User: The target is a winged helix domain-containing protein from an unclassified Vibrio: DIVAPEPLWNAEEVCNHLASQGEIYKVSGLKALYHEVEANVAYINGEVIRVDENDSALLTSLCNEPVITSEQTVSPSGIALITDLVNKGYWFIEE

The starting binder is this nanobody: QVQLQESGGGLVQAGGSLRLSCAASGNPSSLALMGWYRQAPGKEREFVAAIIVNGNTNYADSVKGRFTISRDNAKNTVYLQMNSLKPEDTAVYYCASGVPYYWGQGTQVTVSS

The two are predicted to dock like this:
């Protein structure tokens, strides 16, 4: 089930969670699929997600891996994207 | 609120080195993610490097192996060590915090051939 968190997370909270070796999990059964031609484009729960080329590796991890760790997500724009996905309920942080 | 002050820019010959500093003040939780961006004349600002409070780093491909970002948490200061400089590194370098929420004033780096 896709359920947005309440209250929403801000990017600083997400960054601090990852910095403390926290993990962020993809919701079971969520579809996240690469664009076949453009490495910086994906479809996540039917939405088109386009990133800067610097964040293409993060996008690959989002599609292929069930969990996000700080290894994939150091860049500022990567943190912003992850925060958006958490607030849409596509990924989640366990408390 | 966060305030950011860059220093260390200047003129350097190709192949040389410079070290930029960014002194930060403000709410510590707003300083968890710090980074450097740059903007050359007539071009869009581009990401250079980022570091989070735990020391993890990320770099643009164009600078990997030549630039090193670091931080001194006791001084709330972030550094960019720039080695093997090339004329295409010429730009105004900006310190930023957050994603980003706050920007410094910028410091000019000019690399002459």
């Amino acid at each position: 089930d896709i359920v947005a968190p309440e209250p929403l997370w801000n990017a600083e909270e997400v960054c601090n969670h990852l910095a403390s070796q926290g993990e962020i999990y993809k919701v079971s059964g969520l579809k996240a699929l690469y664009h076949e031609v453009e490495a910086n484009v994906a479809y996540i729960n039917g939405e088109v997600i386009r990133v800067d080329e610097n964040d293409s590796a993060l996008l690959t991890s989002l599609c292929n891996e069930p969990v996000i760790t700080s290894e994939q997500t150091v860049s500022p724009s990567g943190i912003a994207l992850i925060t958006d996905l958490v607030n849409k309920g596509y990924w989640f942080i366990e408390e | 609120q966060v305030q950011l002050q860059e220093s260390g820019g200047g003129l350097v010959q190709a192949g040389g080195s410079l070290r930029l500093s960014c002194a930060a003040s403000g709410n510590p939780s707003s300083l968890a993610l710090m980074g450097w961006y740059r903007q050359a004349p007539g071009k869009e600002r581009e990401f250079v490097a980022a570091i989070i409070v735990n020391g993890n780093t990320n770099y643009a491909d164009s600078v990997k192996g030549r630039f090193t970002i670091s931080r001194d948490n006791a001084k709330n200061t972030v550094y960019l060590q720039m080695n093997s400089l090339k004329p295409e590194d010429t730009a105004v370098y900006y310190c930023a915090s957050g994603v980003p929420y706050y920007w410094g004033q910028g410091t000019q780096v000019t690399v002459s051939s």

Where do they meet?

Advisor: The site spans the target's helical residues from A11 to A19, loops around N54 and S70 to S75, and helical P76 and I79. Binder L33, F47, A50 and V99 gather around target P76, while CDR2 adds packing and hydrogen bonds. Numbering is sequential along each chain, not an antibody scheme. All structures and outcomes here are computed predictions, not assay results.

User: What is the binding consequence of S29H?

Advisor: None, as predicted. Serine and histidine at this CDR1 position both only graze target E12 and N16, so the substitution seems to have little to alter. The starting design remains the parent sequence.

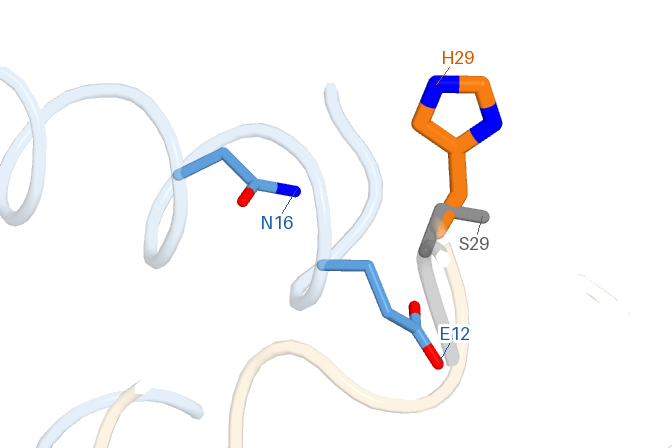
S29H beside target E12 and N16, with the old side chain gray, the new one orange and target residues blue. Here and below, any dashes link polar atoms that lie close in one sampled model; only those that persist from model to model count as bonds in the text.

User: Following S29K, S30R and N58L, how does the binder compare with the parent sequence?

Advisor: It is predicted to bind far worse, with no reliable pose. In the parent sequence, binder S30 hydrogen-bonds to target E12, and binder N58 in CDR2 to target N54. Leucine's side chain cannot make such a bond, which may contribute, but the new positive charges in CDR1 could also matter.

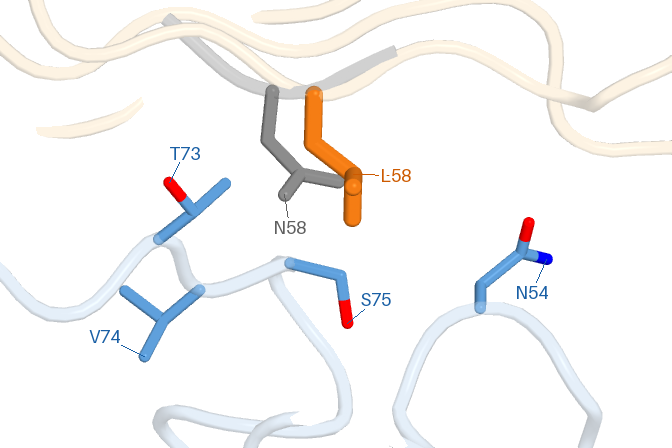
N58L near target N54, T73, V74 and S75.

User: Should the combination of S30E, I52L and N58Q be avoided?

Advisor: No, it greatly boosts predicted binding and becomes the parent sequence. Binder Q58 hydrogen-bonds to the backbone of target N54, V74 and S75, suggesting that the longer amide reaches these loops better. Binder L52 keeps target A19 and trades C15 and V74 for L18, while binder L33 picks up C15 and V74. Binder E30 exchanges a hydrogen bond to target E12 for a close approach of like charges, which looks unfavorable. No single substitution can take the credit.

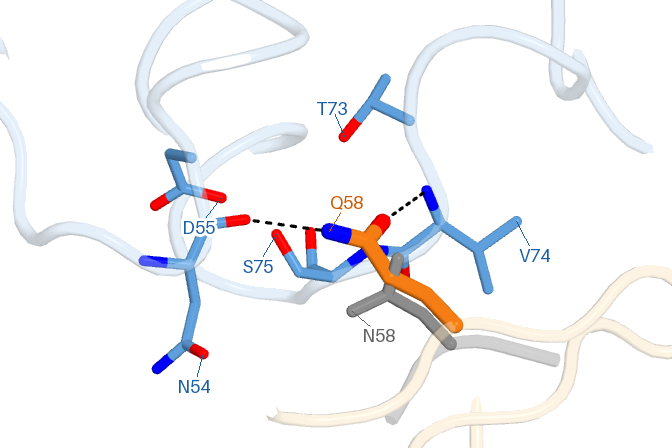
N58Q among target N54, D55, V74 and S75.

User: Would you expect S29Y, G98L and V99I to loosen the binder's hold?

Advisor: Yes, the modelled hold loosens sharply, and no dependable pose emerges. Binder S29 hydrogen-bonds to target E12 in the parent sequence. In CDR3, V99 rests against target A11 and P76, while G98 makes no lasting contact. Every substitution adds bulk, so crowding is plausible.

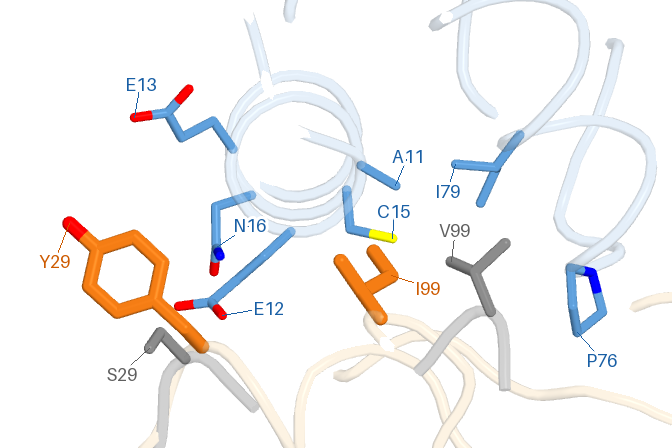
V99I and S29Y laid onto the parent pose, near target A11, E12, N16 and P76.

User: What verdict describes the effect of I51V, N56G and V99M?

Advisor: Neutral, by prediction, so the parent sequence stays. Binder position 51 only brushes target V74 either way. Glycine at 56 gives up the hydrogen bonds and packing with target S70, while M99 keeps target A11 and P76 and adds I79. Extra nonpolar contact may offset the lost bonds.

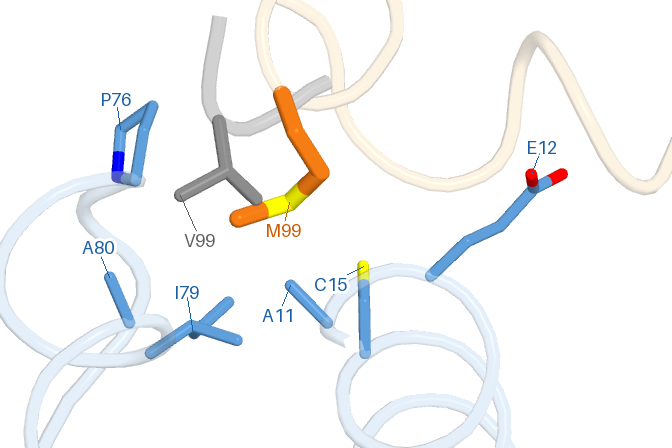
V99M near target A11, P76 and I79.

User: After S29I, E30D and L52V, how does the variant compare?

Advisor: Its computed binding is far worse, and its placement is uncertain. Isoleucine removes the serine hydroxyl near target E12, aspartate keeps the negative charge on a shorter arm, and valine may fall short of target L18 and A19, where binder L52 sits. Any of these could contribute.

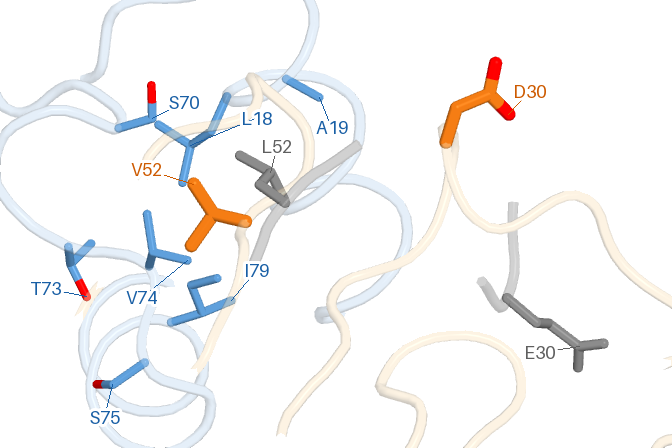
L52V and E30D laid onto the parent pose, with target L18, A19 and V74.

User: Should a designer avoid L52E with Q58V and G98I?

Advisor: Yes, predicted binding drops steeply, leaving no trustworthy pose. Glutamate brings charge to a position facing nonpolar target L18 and A19, and valine lacks the amide through which binder Q58 engages the target backbone. Both are plausible costs, as is stiffening CDR3 by replacing its glycine.

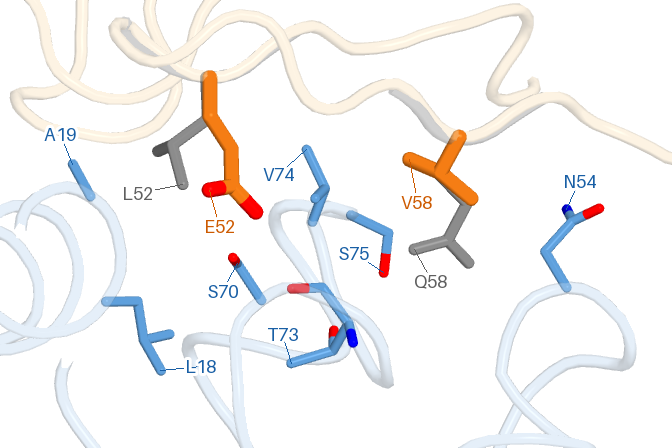
Q58V and L52E laid onto the parent pose, near target L18, A19, N54, V74 and S75.

User: Would L33F, L52I and Y101P loosen the hold?

Advisor: No, they tighten the predicted hold, and this variant becomes the parent sequence. In CDR3, binder P101 lies against target P76, where tyrosine had no steady contact. In CDR1, F33 keeps target P76 but gives up C15 and V74, and binder I52 trades target L18 for V74. Binder V99 also gains target C15 and a backbone hydrogen bond to E12. Rings fitting around the target's proline may help, though the substitutions are not separated here.

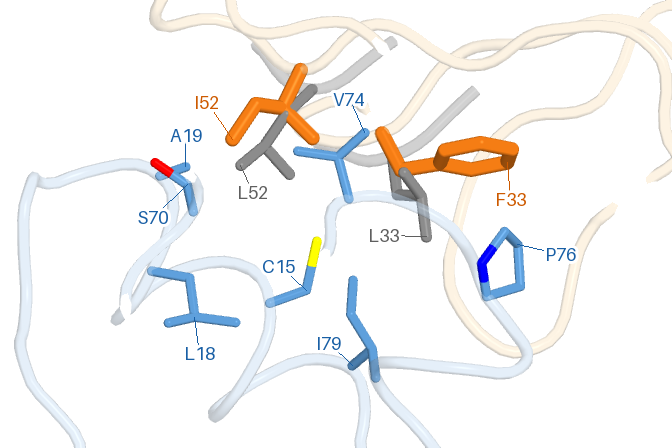
L52I and L33F near target C15, L18, A19, V74 and P76.

User: What does T57L do to binding?

Advisor: Decline, and the predicted decline is large. Binder T57 in CDR2 only skims target V74, and the variant has no convincing pose. The contacts do not explain this result.

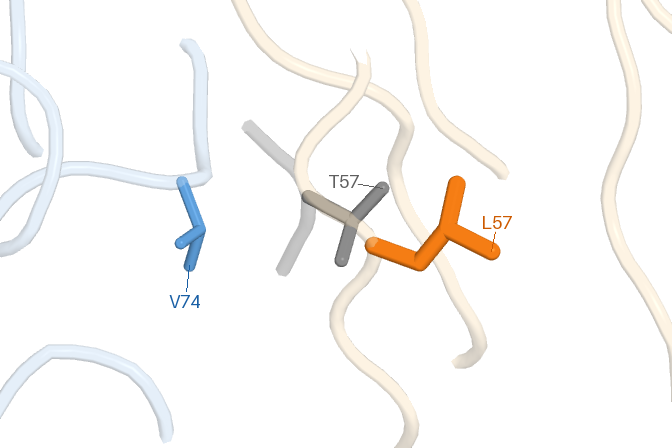
T57L beside target V74.

User: With S29R, N56S and G98A, how does the binder stand against the parent sequence?

Advisor: It is expected to bind far worse and cannot be placed reliably. In the parent sequence, binder S29 has a backbone hydrogen bond to target N16, binder N56 bonds to target S70, and binder G98 grazes target E12 and P76. Since an earlier variant loses N56 without a net cost, the S70 bonds are not an obvious explanation on their own.

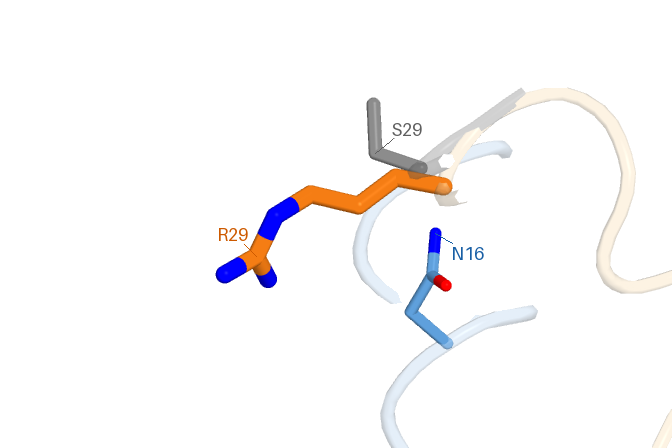
S29R laid onto the parent pose, beside target N16.

User: Is the set A32M, N54E and N56Y one to avoid?

Advisor: Yes, modelled binding falls greatly, with no settled pose. In the parent sequence, binder N54 and N56 both hydrogen-bond to target S70, and binder A32 lightly touches target C15, N16 and A19. Larger side chains may disrupt those bonds or crowd the helix.

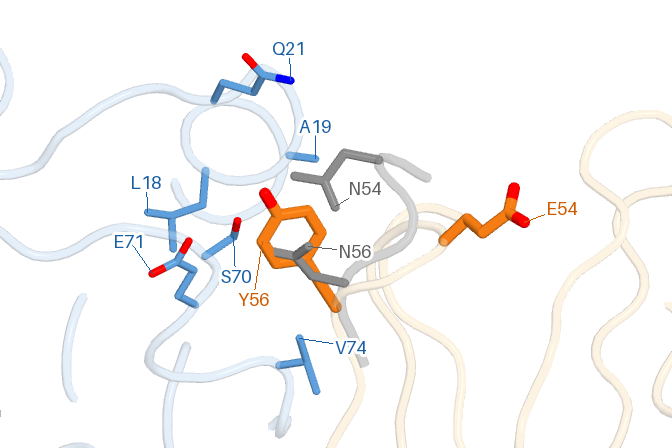
Binder N56Y and N54E near target A19, Q21, S70 and E71.

User: Would you expect I52L alone to loosen the hold?

Advisor: No, the computed hold tightens, making this the parent sequence. Both isomers contact target A19 and V74, so the contacts do not explain the gain, though leucine's branching farther from the backbone may fit better. This suggests that the earlier variant containing L52I owes its improvement to L33F, Y101P or both.

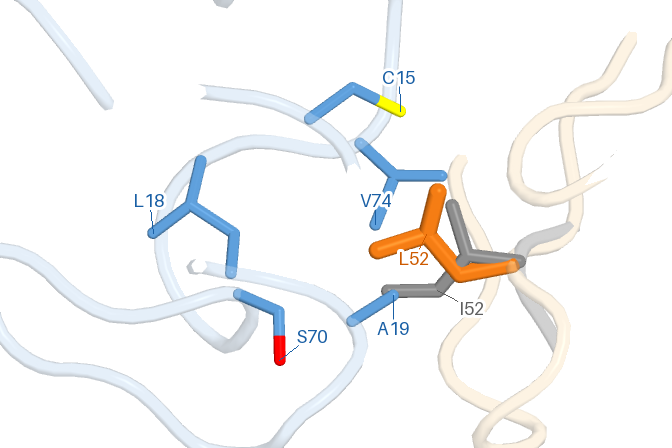
I52L near target L18, A19 and V74.

User: Give a verdict on the consequence of F33V, L52Y and N56H.

Advisor: Decline, predicted to be steep. Binder V33 leaves target P76 for C15 and V74. Binder Y52 spreads over target A19, S70, T73, V74 and I79 and bonds to the T73 backbone, while H56 keeps a hydrogen bond to target S70 but loses the one to its backbone. Binder N54 also loses its packing against target A19. Tyrosine touches more of the target, but its bulk may displace its neighbors.

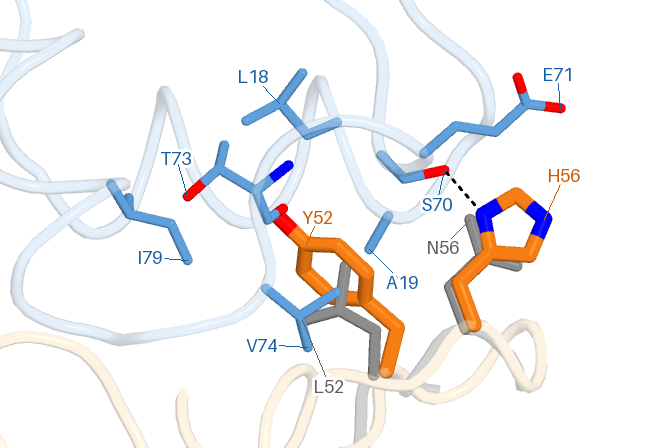
L52Y and N56H near target A19, S70, E71, T73 and V74.

User: Following F33L, L52F and V99F, how does binding compare?

Advisor: It is predicted to be far worse. Binder L33 adds target C15, and F52 adds target L18, S70 and I79. Binder F99 gains target A80 but loses C15, I79 and the backbone bond to E12. Binder S29 also loses its bond to target N16, and P101 its contact with target P76. The new aromatic rings may push these loops out of position.

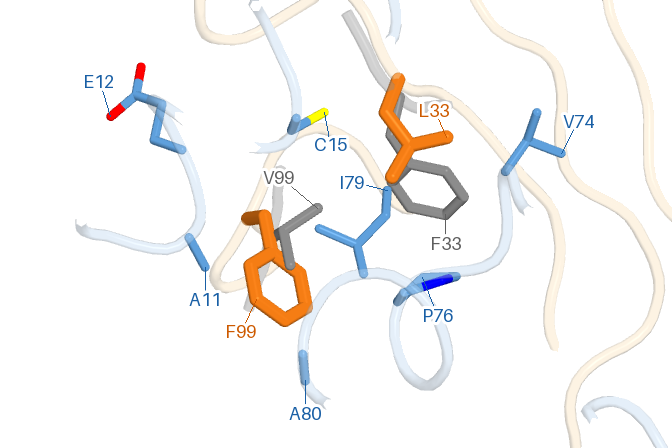
V99F and F33L near target A11, C15, P76 and A80.

User: Should E30K, Q58W and P101I together be avoided?

Advisor: Yes, expected binding drops heavily, and the pose is unresolved. Lysine might seem to suit target E12, but tryptophan removes the Q58 amide that bonds to the target backbone, and isoleucine replaces the proline against target P76. Those changes could mask any benefit from reversing the charge.

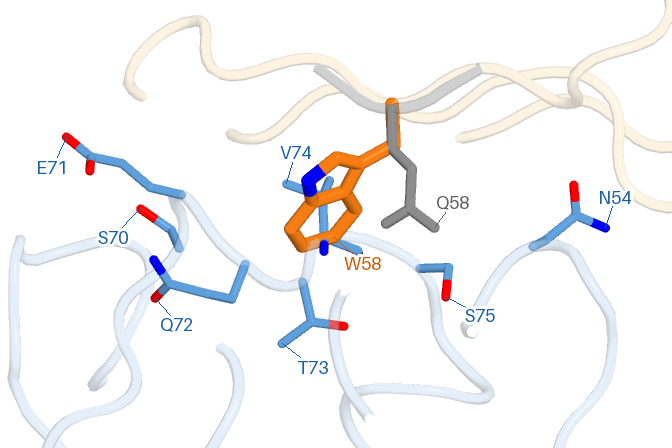
Q58W laid onto the parent pose, near target N54, V74 and S75.

User: Would A50M loosen the hold?

Advisor: Yes, the predicted hold is far looser, with no credible pose. Binder A50 in CDR2 sits against target V74, and there is probably too little room for methionine.

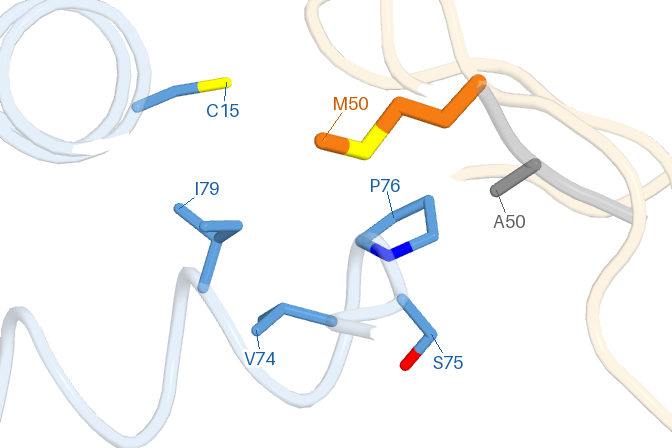
A50M near target C15, V74, S75 and P76.

User: Which design is best overall?

Advisor: The best carries S30E, L33F, I52L, N58Q and Y101P: QVQLQESGGGLVQAGGSLRLSCAASGNPSELAFMGWYRQAPGKEREFVAAILVNGNTQYADSVKGRFTISRDNAKNTVYLQMNSLKPEDTAVYYCASGVPPYWGQGTQVTVSS

It is predicted to bind far better than the starting design, with a confidently modelled interface.

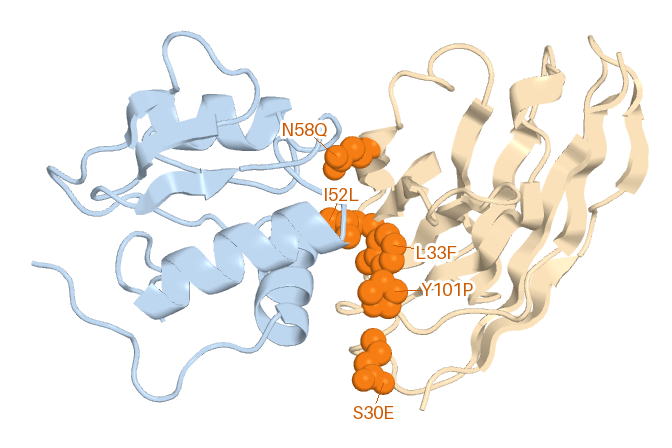
The final complex, with the target pale blue, the binder pale orange and side chains that differ from the start as orange spheres.

User: What does this target want from a binder?

Advisor: The predictions favor closely fitted nonpolar side chains bordered by amides. At binder 52, facing target A19 and V74, they prefer leucine to isoleucine in a direct comparison. Binder F33, V99 and P101 surround target P76, with V99 also reaching A11, C15 and I79. Binder Q58 bonds to the backbone of target N54, V74 and S75, while binder N54 and N56 engage target S70. Support for these other positions comes from combined substitutions, and G56 with M99 is tolerated in one variant.

The predictions also favor keeping the binder's small A50 and its T57, where methionine and leucine respectively are very costly on their own. Less directly, they disfavor aromatic, charged or shorter side chains at binder 52, hydrophobic ones at 58, phenylalanine at 99 and replacing G98.